A site that mixes aromatic rings with charged side chains poses a chemical problem: a binder must cover the greasy surfaces without cutting the polar groups beside them off from water or from a partner. Here that site belongs to an aldehyde-activating protein from Pseudoalteromonas xiamenensis, possibly a single domain of it, and the binder is a helical miniprotein of 63 residues. All structures and changes in binding described here are predictions, not measurements.

Target sequence: MEARCHCKNISIRIDHRPSQLTSCNCSFCYRIGALWGYFEPHEVDVYVEDKTAAGAYCHGDMYIRFHHCSSCGCTTHYTMTDKSQKQKVAVNFRMVGSALCDDIEVKLFDGANRSGFVR

Starting binder: GLDMAELMRNPEFMEILMEILRNIEFMKNEMGFSPEQLREIRRGYRRQLIREGRRILREIRAQ

Co-folded model of the target and the binder:
């Protein structure tokens, strides 16, 4: 399956369909409306056609880097910084066609209150 | 304090504890929370476990 920003500058090939997506309500995730699927680095391939139109955002003390297309503004994925013990990749499934996502369960995660997954 | 030996034998308390541990692991490994953030989160969860433990013991005694 494939995720793409709207202008197709950033595309991500994904080896398998995740069993669930995470909707986090933390300040940044809420504003971008992200639905995260989590992968090992070897399970995804990120392609950027024009690297000058791709950027990243590091928020606060967190050990993650949010990647985006500077041309269309989509946040496509995040990666872990060197300080993280794990090197997971999170893909924003808002970048995947809705037909490919219809059967994937969405779990709510209360990141804003740091209280974890919601029932 | 709480009688932790009794609480650790209680299935409801153990489910709450295991859920908390799973959430901490997710925050660390999937969401990239720093050690400083995790220390604050663990303190909050400790307070929650005390409240839930007190509630559970009260409910057992009311039976």
């Amino acid at each position: 399956m494939e995720a793409r920003c709207h202008c197709k500058n950033i595309s991500i090939r994904i080896d398998h369909r995740p069993s669930q997506l995470t909707s986090c309500n933390c300040s940044f995730c809420y504003r971008i409306g992200a639905l995260w699927g989590y992968f090992e680095p070897h399970e995804v391939d990120v392609y950027v056609e024009d690297k000058t139109a791709a950027g990243a955002y590091c928020h606060g003390d967190m050990y993650i880097r949010f990647h985006h297309c500077s041309s269309c503004g989509c946040t496509t994925h995040y990666t872990m910084t060197d300080k993280s013990q794990k090197q997971k990749v999170a893909v924003n499934f808002r970048m995947v066609g809705s037909a490919l996502c219809d059967d994937i369960e969405v779990k709510l995660f209360d990141g804003a209150n740091r209280s974890g997954f919601v029932r | 304090g709480l009688d932790m030996a009794e609480l650790m034998r209680n299935p409801e308390f153990m489910e709450i504890l295991m859920e908390i541990l799973r959430n901490i692991e997710f925050m660390k490994n999937e969401m990239g929370f720093s050690p400083e953030q995790l220390r604050e989160i663990r303190r909050g969860y400790r307070r929650q476990l005390i409240r839930e433990g007190r509630r559970i013991l009260r409910e057992i005694r009311a039976q």

The target's strands present Y38, Y78, F109 and F117, and its loops present D61, Y63, K86, K88 and R114. The binder meets them with its second and third helices and the connecting loop. Each design is made from the best design so far, initially the starting binder, and compared with it. Replacements always refer to the binder.

## Design 1: F26E

F26, in the second helix, rests against the target's T22, Y38, F109 and F117. For the F26E variant, we'd expect binding to be far weaker than the starting binder's. No reliable bound structure emerges. A carboxylate among these rings would probably give up its water with little in return.

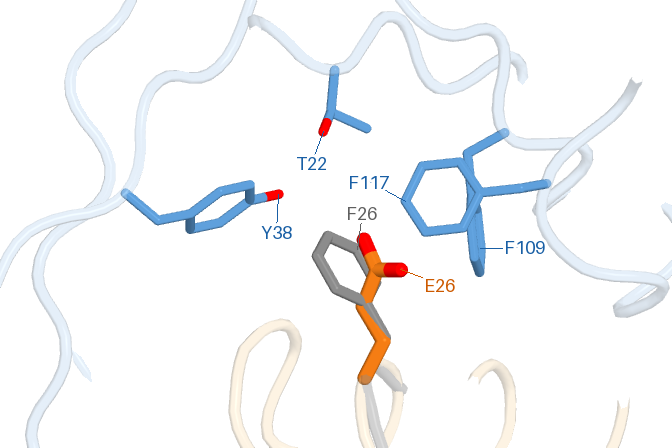
F26E laid onto the earlier pose beside target T22, Y38, F109 and F117, with the old side chain gray, the new one orange and target residues blue. These views use one predicted model apiece and draw its polar contacts as dashes; a bond that most other predictions lack is treated as absent in the text.

## Design 2: E19L and N23T

In the same helix, E19 only grazes the target's F117, while N23 lies against G116 and hydrogen-bonds to the F117 backbone. Together, E19L and N23T make predicted binding weaker. The binder's placement becomes uncertain. Threonine may be too short to make asparagine's bond, but either replacement could be responsible.

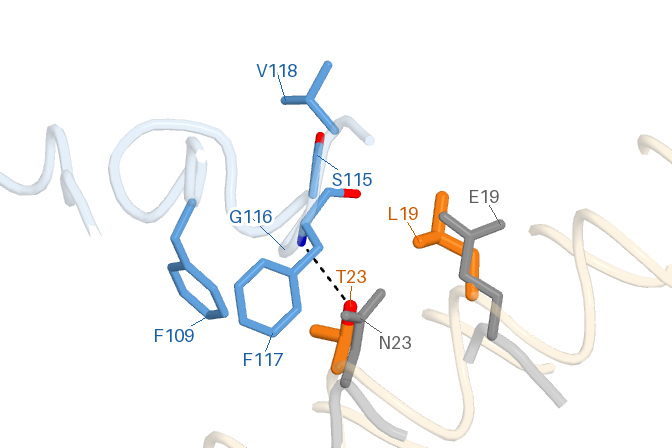
N23T and E19L near target F109, S115, G116 and F117.

## Design 3: F26W and M27Q

F26 sits among the target's aromatic rings, and neighbouring M27 touches the target's F109 and R114. The F26W/M27Q variant shows a predicted loss in affinity, with no dependable binding geometry. Tryptophan may crowd the site, or glutamine's polar amide may be a poor partner for F109.

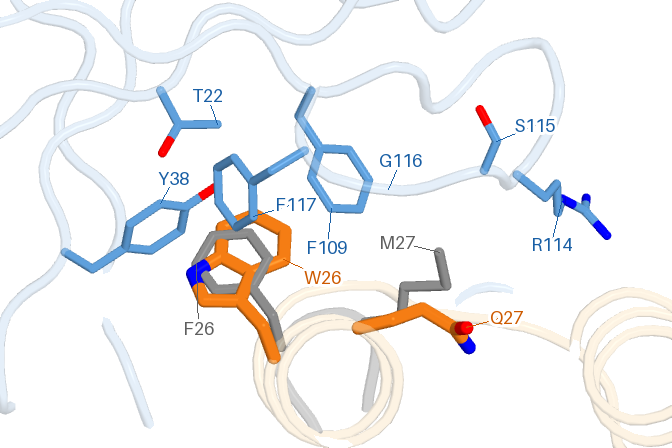
F26W and M27Q laid onto the earlier pose, with target Y38, F109, R114 and F117.

## Design 4: G32N

G32, in the loop, forms a backbone-to-backbone hydrogen bond with the target's Y63. The binding outlook for G32N is likely neutral. The binder repositions, and N32 touches the target's M80 and K86, hydrogen-bonding to S84 and the K86 backbone. Binder N23 trades its bond to the target's F117 for one to K107. Gains and losses appear to cancel, and the replacement is not kept.

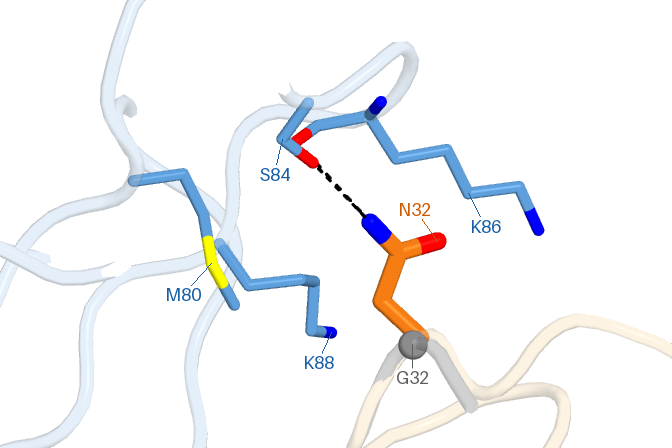
G32N with the old binder laid onto the new pose, near target M80, S84, K86 and K88.

## Design 5: F26M and I41V

F26 contacts the target's T22, Y38, F109 and F117, while I41, in the third helix, leans on the target's R114. Next to the starting binder, this variant is predicted to bind worse. V41 still reaches R114, but M26 misses F109, and binder N23 and G32 lose their hydrogen bonds to the target's backbone. A flexible methionine may fill the space less well than a flat ring, though I41V could contribute.

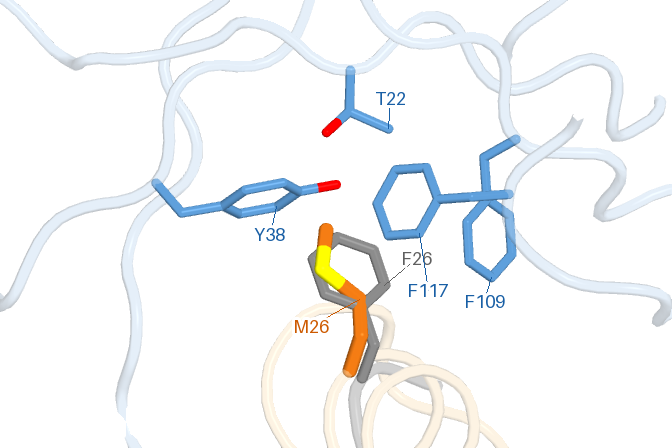
F26M among target T22, Y38, F109 and F117.

## Design 6: M31Q

M31, in the loop, nestles against the target's C24 and F109. For the M31Q variant, we'd expect binding to be much weaker than the starting binder's, and no convincing complex is found. Glutamine is about as long as methionine, so the likely trouble is polarity: an amide now occupies a place suited to a greasy side chain.

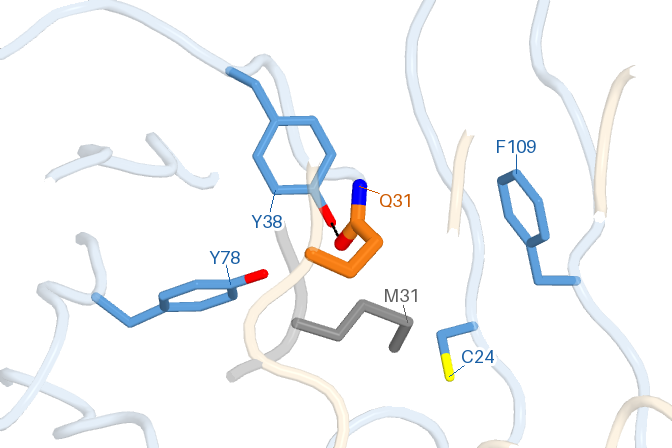
M31Q near target C24, Y38, Y78 and F109.

## Design 7: F26L and E36Y

F26 faces the target's aromatic cluster, and E36, in the third helix, lies close to the like charge of the target's D61. F26L with E36Y makes predicted binding far weaker, leaving the bound arrangement unresolved. Leucine is hydrophobic but lacks phenylalanine's reach and flat face. That would fit the other results at position 26, although this pair does not isolate it.

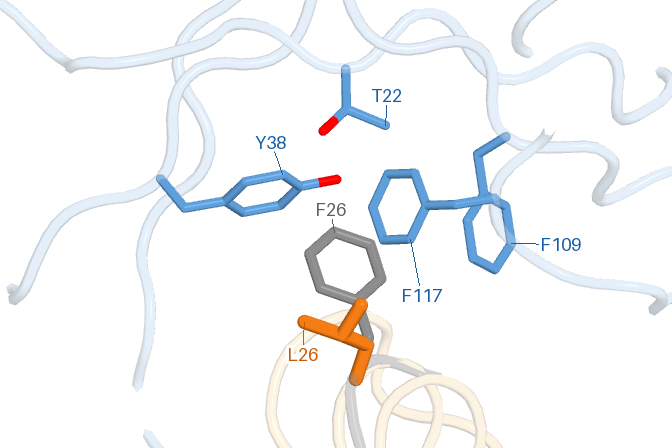
F26L laid onto the earlier pose, with target T22, Y38, F109 and F117.

## Design 8: P35I and E36Y

At the start of the third helix, P35 touches the target's Y63 and E36 is near the target's D61. The P35I/E36Y variant shows essentially no change in predicted affinity. Neither new side chain holds a lasting contact with the target, and the pair is not kept. Since E36Y is tolerated here, F26L becomes the likelier cause of the previous design's loss.

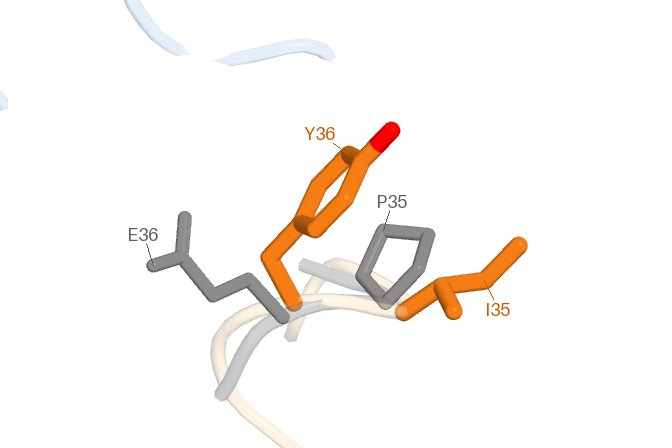
P35I and E36Y with the old binder laid onto the new pose, where no target residue is close enough to draw.

## Design 9: M27L

M27 lies against the target's F109 and R114. The binding outlook for M27L is likely strongly negative. No trustworthy pose remains to explain why. Both residues are hydrophobic, so the difficulty may be leucine's particular shape in this setting.

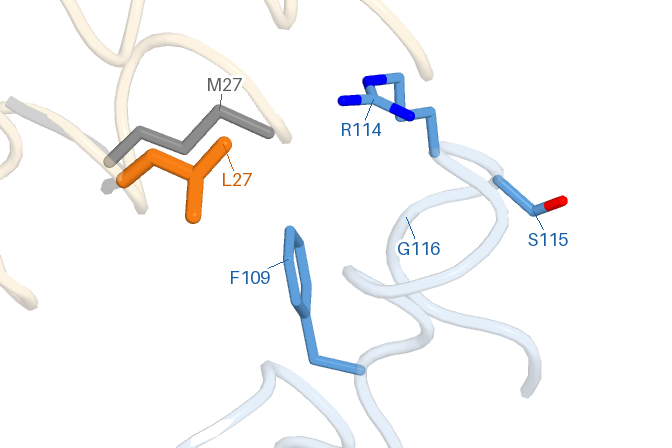
M27L near target F109, R114, S115 and G116.

## Design 10: E30D and Q37W

E30, at the end of the second helix, touches the target's Y38, forms a salt bridge with K88 and hydrogen-bonds through its backbone to Y78. Binder Q37, in the third helix, touches the target's D61. Next to the starting binder, this variant is predicted to bind about equally well. D30 keeps the salt bridge but not the Y78 bond, and W37 reaches the target's F109, G111 and R114. Losses elsewhere, including binder N23's hydrogen bond, may offset the added contact. Neither replacement is kept.

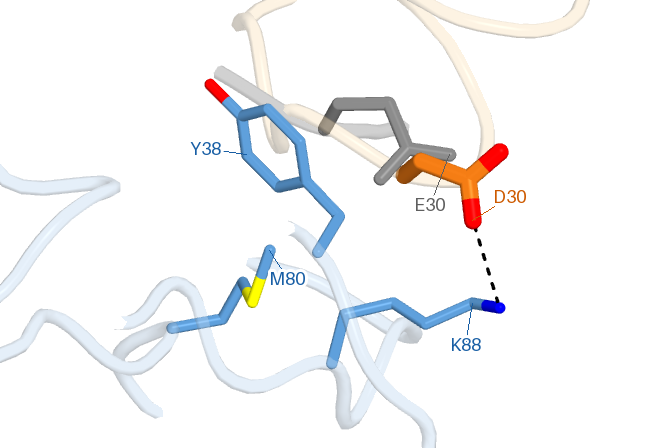
E30D beside target Y38, M80 and K88.

## Design 11: E30N

This replacement removes the charge with which E30 pairs with the target's K88, beside Y38 and Y78. For the E30N variant, we'd expect binding to be stronger than the starting binder's. N30 keeps the Y38 contact and the backbone bond to Y78. Binder N29 and S34 gain hydrogen bonds to the target's K86 and D61, respectively, while binder G32 loses its bond to Y63. A neutral amide may be easier to settle against Y38 than either acid. This becomes the best design so far.

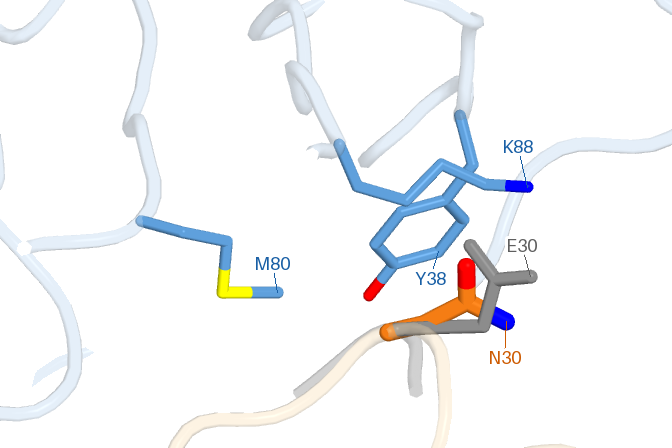
E30N beside target Y38, M80 and K88.

## Design 12: N23D and Q37N

N23 touches the target's G116 and bonds to the F117 backbone, and Q37 now rests on the target's R114. N23D with Q37N makes predicted binding stronger. D23 lies against F117, and N37 hydrogen-bonds to the target's D61. Binder N30 swaps its bond to the target's Y78 for one to K88, while binder F26 moves from F109 toward Q20. The rearranged polar contacts may explain the gain, but neither replacement can claim it alone. Both join E30N in the best design so far.

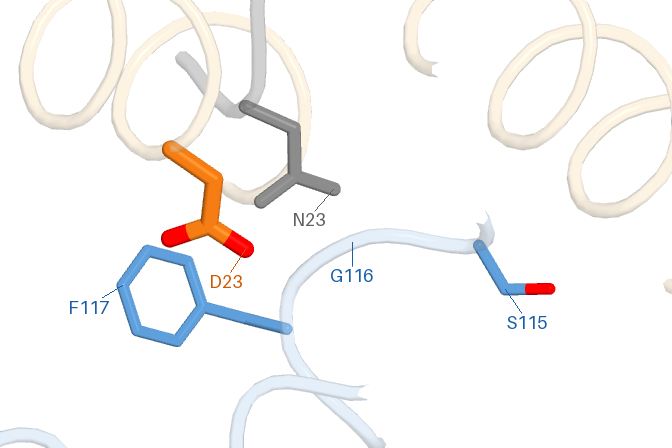
N23D near target S115, G116 and F117.

## Design 13: F33M

F33, in the loop, now touches the target's F109. The F33M variant shows about the same predicted affinity as the best design so far. M33 keeps that contact, suggesting that a ring is not essential here. Binder N37 loses its bond to the target's D61 without an evident cost, and F33 stays.

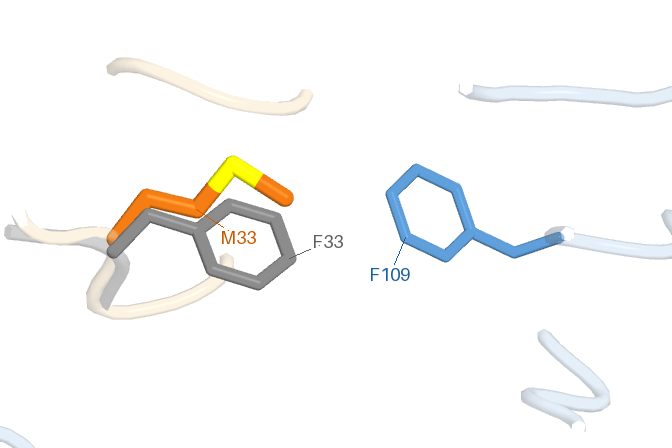
F33M beside target F109.

## Design 14: R9E and M27I

R9, in the first helix, makes no persistent contact with the target, while M27 touches the target's F109. The binding outlook for the pair is likely neutral. E9 also stays clear, and I27 touches both F109 and F117 as binder M31 loses F117. The contacts do not explain why isoleucine is tolerated when leucine was not, and the surrounding binder has changed in between. Neither replacement is kept.

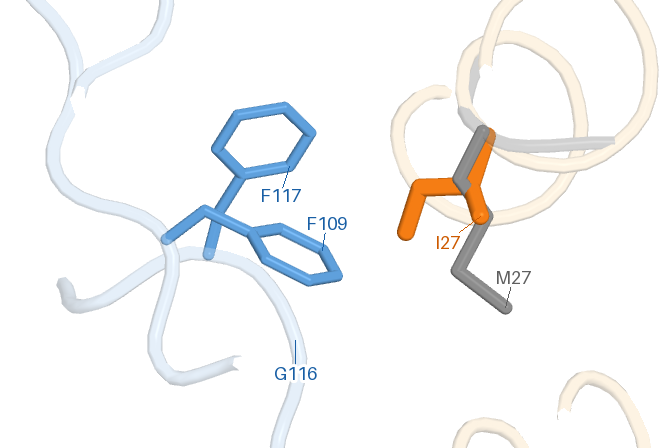
M27I near target F109, G116 and F117.

## Design 15: P11E and N29E

Both positions are in the second helix: P11 has no regular target partner, and N29 hydrogen-bonds to the target's K86. Next to the best design so far, this variant is predicted to bind about equally well. E11 makes no stable contact, and E29 forms a salt bridge with K86. An exposed charge pair may be worth little more than the hydrogen bond it replaces. The pair is not kept.

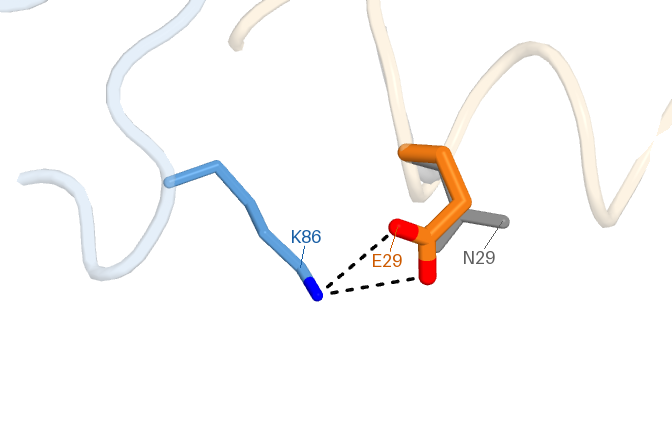
N29E beside target K86.

## Design 16: N29E and G44S

N29 bonds to the target's K86, and G44, in the third helix, just brushes the target's R114. For this variant, we'd expect binding to be stronger than that of the best design so far. E29 again pairs with K86, S44 meets the target's S115, and binder Q48 gains a hydrogen bond to the S115 backbone, although binder E40 loses a salt bridge with R114. Because N29E brought no gain alongside P11E, G44S is the likelier contributor, perhaps by filling a small gap, but it is never tested alone. Both are carried forward.

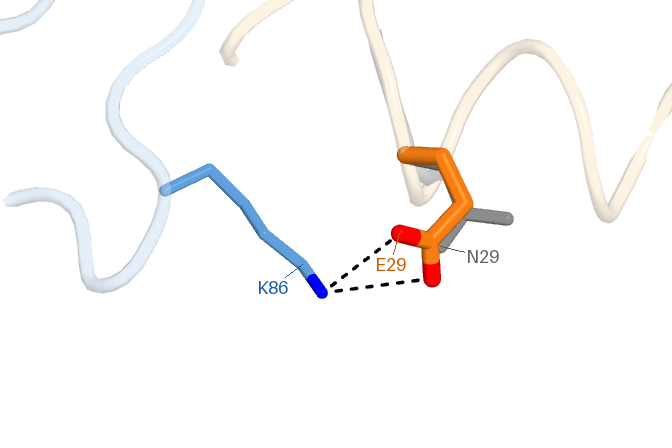
N29E with target K86.

## Design 17: E40T and Y45W

In the third helix, E40 rests on the target's R114, while Y45 touches the target's G116 and hydrogen-bonds to the F117 backbone. E40T with Y45W makes predicted binding far weaker. T40 still touches R114. W45 contacts G116 and F117 but bonds to the S115 backbone, and binder Q48 loses its own bond there. The bulkier ring may disturb this network, or the lost negative charge near R114 may matter. The contacts alone do not account for so large a drop.

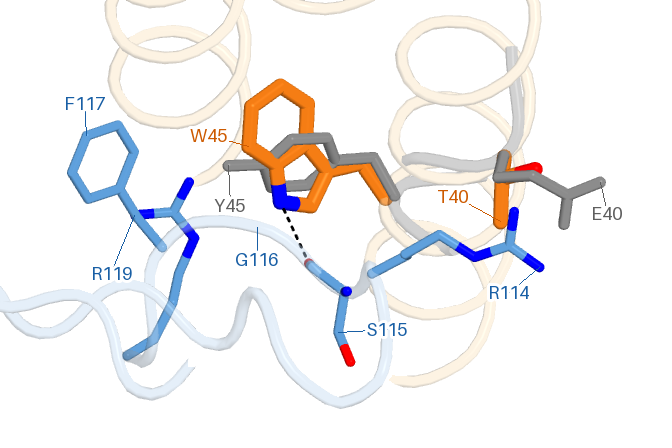
Y45W and E40T near target R114, S115, G116, F117 and R119.

## What the target wants

The best design overall is design 16, carrying N23D, N29E, E30N, Q37N and G44S. It has a confidently modelled interface and is predicted to bind far better than the starting binder.

Final binder: GLDMAELMRNPEFMEILMEILRDIEFMKENMGFSPENLREIRRSYRRQLIREGRRILREIRAQ

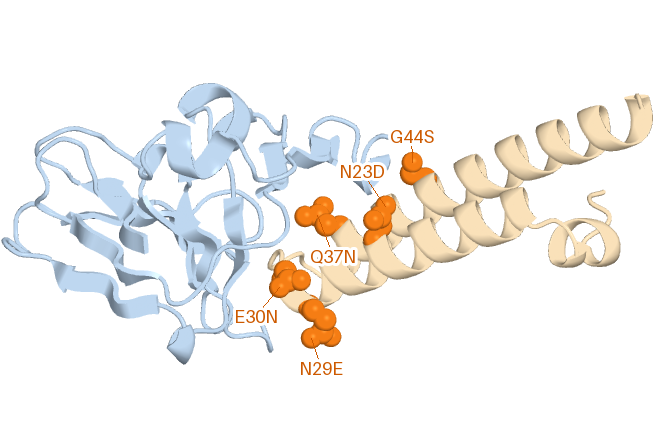
The final complex, with the target pale blue, the binder pale orange and the side chains that differ from the start as orange spheres.

The predictions favor a hydrophobic centre in which binder F26, M27 and M31 cover the target's Y38, F109 and F117. Position 26 does best as phenylalanine, and position 31 prefers methionine to a polar amide. Position 27 accepts methionine or, in a later design, isoleucine, and position 33 accepts phenylalanine or methionine.

Around that centre, they favor polar side chains with nearby partners. Binder N30 and N37 offer short, neutral amides to the target's K88 and to its D61 and R114, respectively. Binder E19, D23 and E29 pair with the target's R119, K107 and K86, although no design isolates the value of these salt bridges. Binder S44, Y45 and Q48 line the target's strand from S115 to F117, the last two bonding to its backbone.

The predictions argue against an acid at binder position 26, glutamine at 31, leucine at 27, and T40 combined with W45. A salt bridge is not automatically an advantage either: the only single replacement predicted to improve binding, E30N, removes one.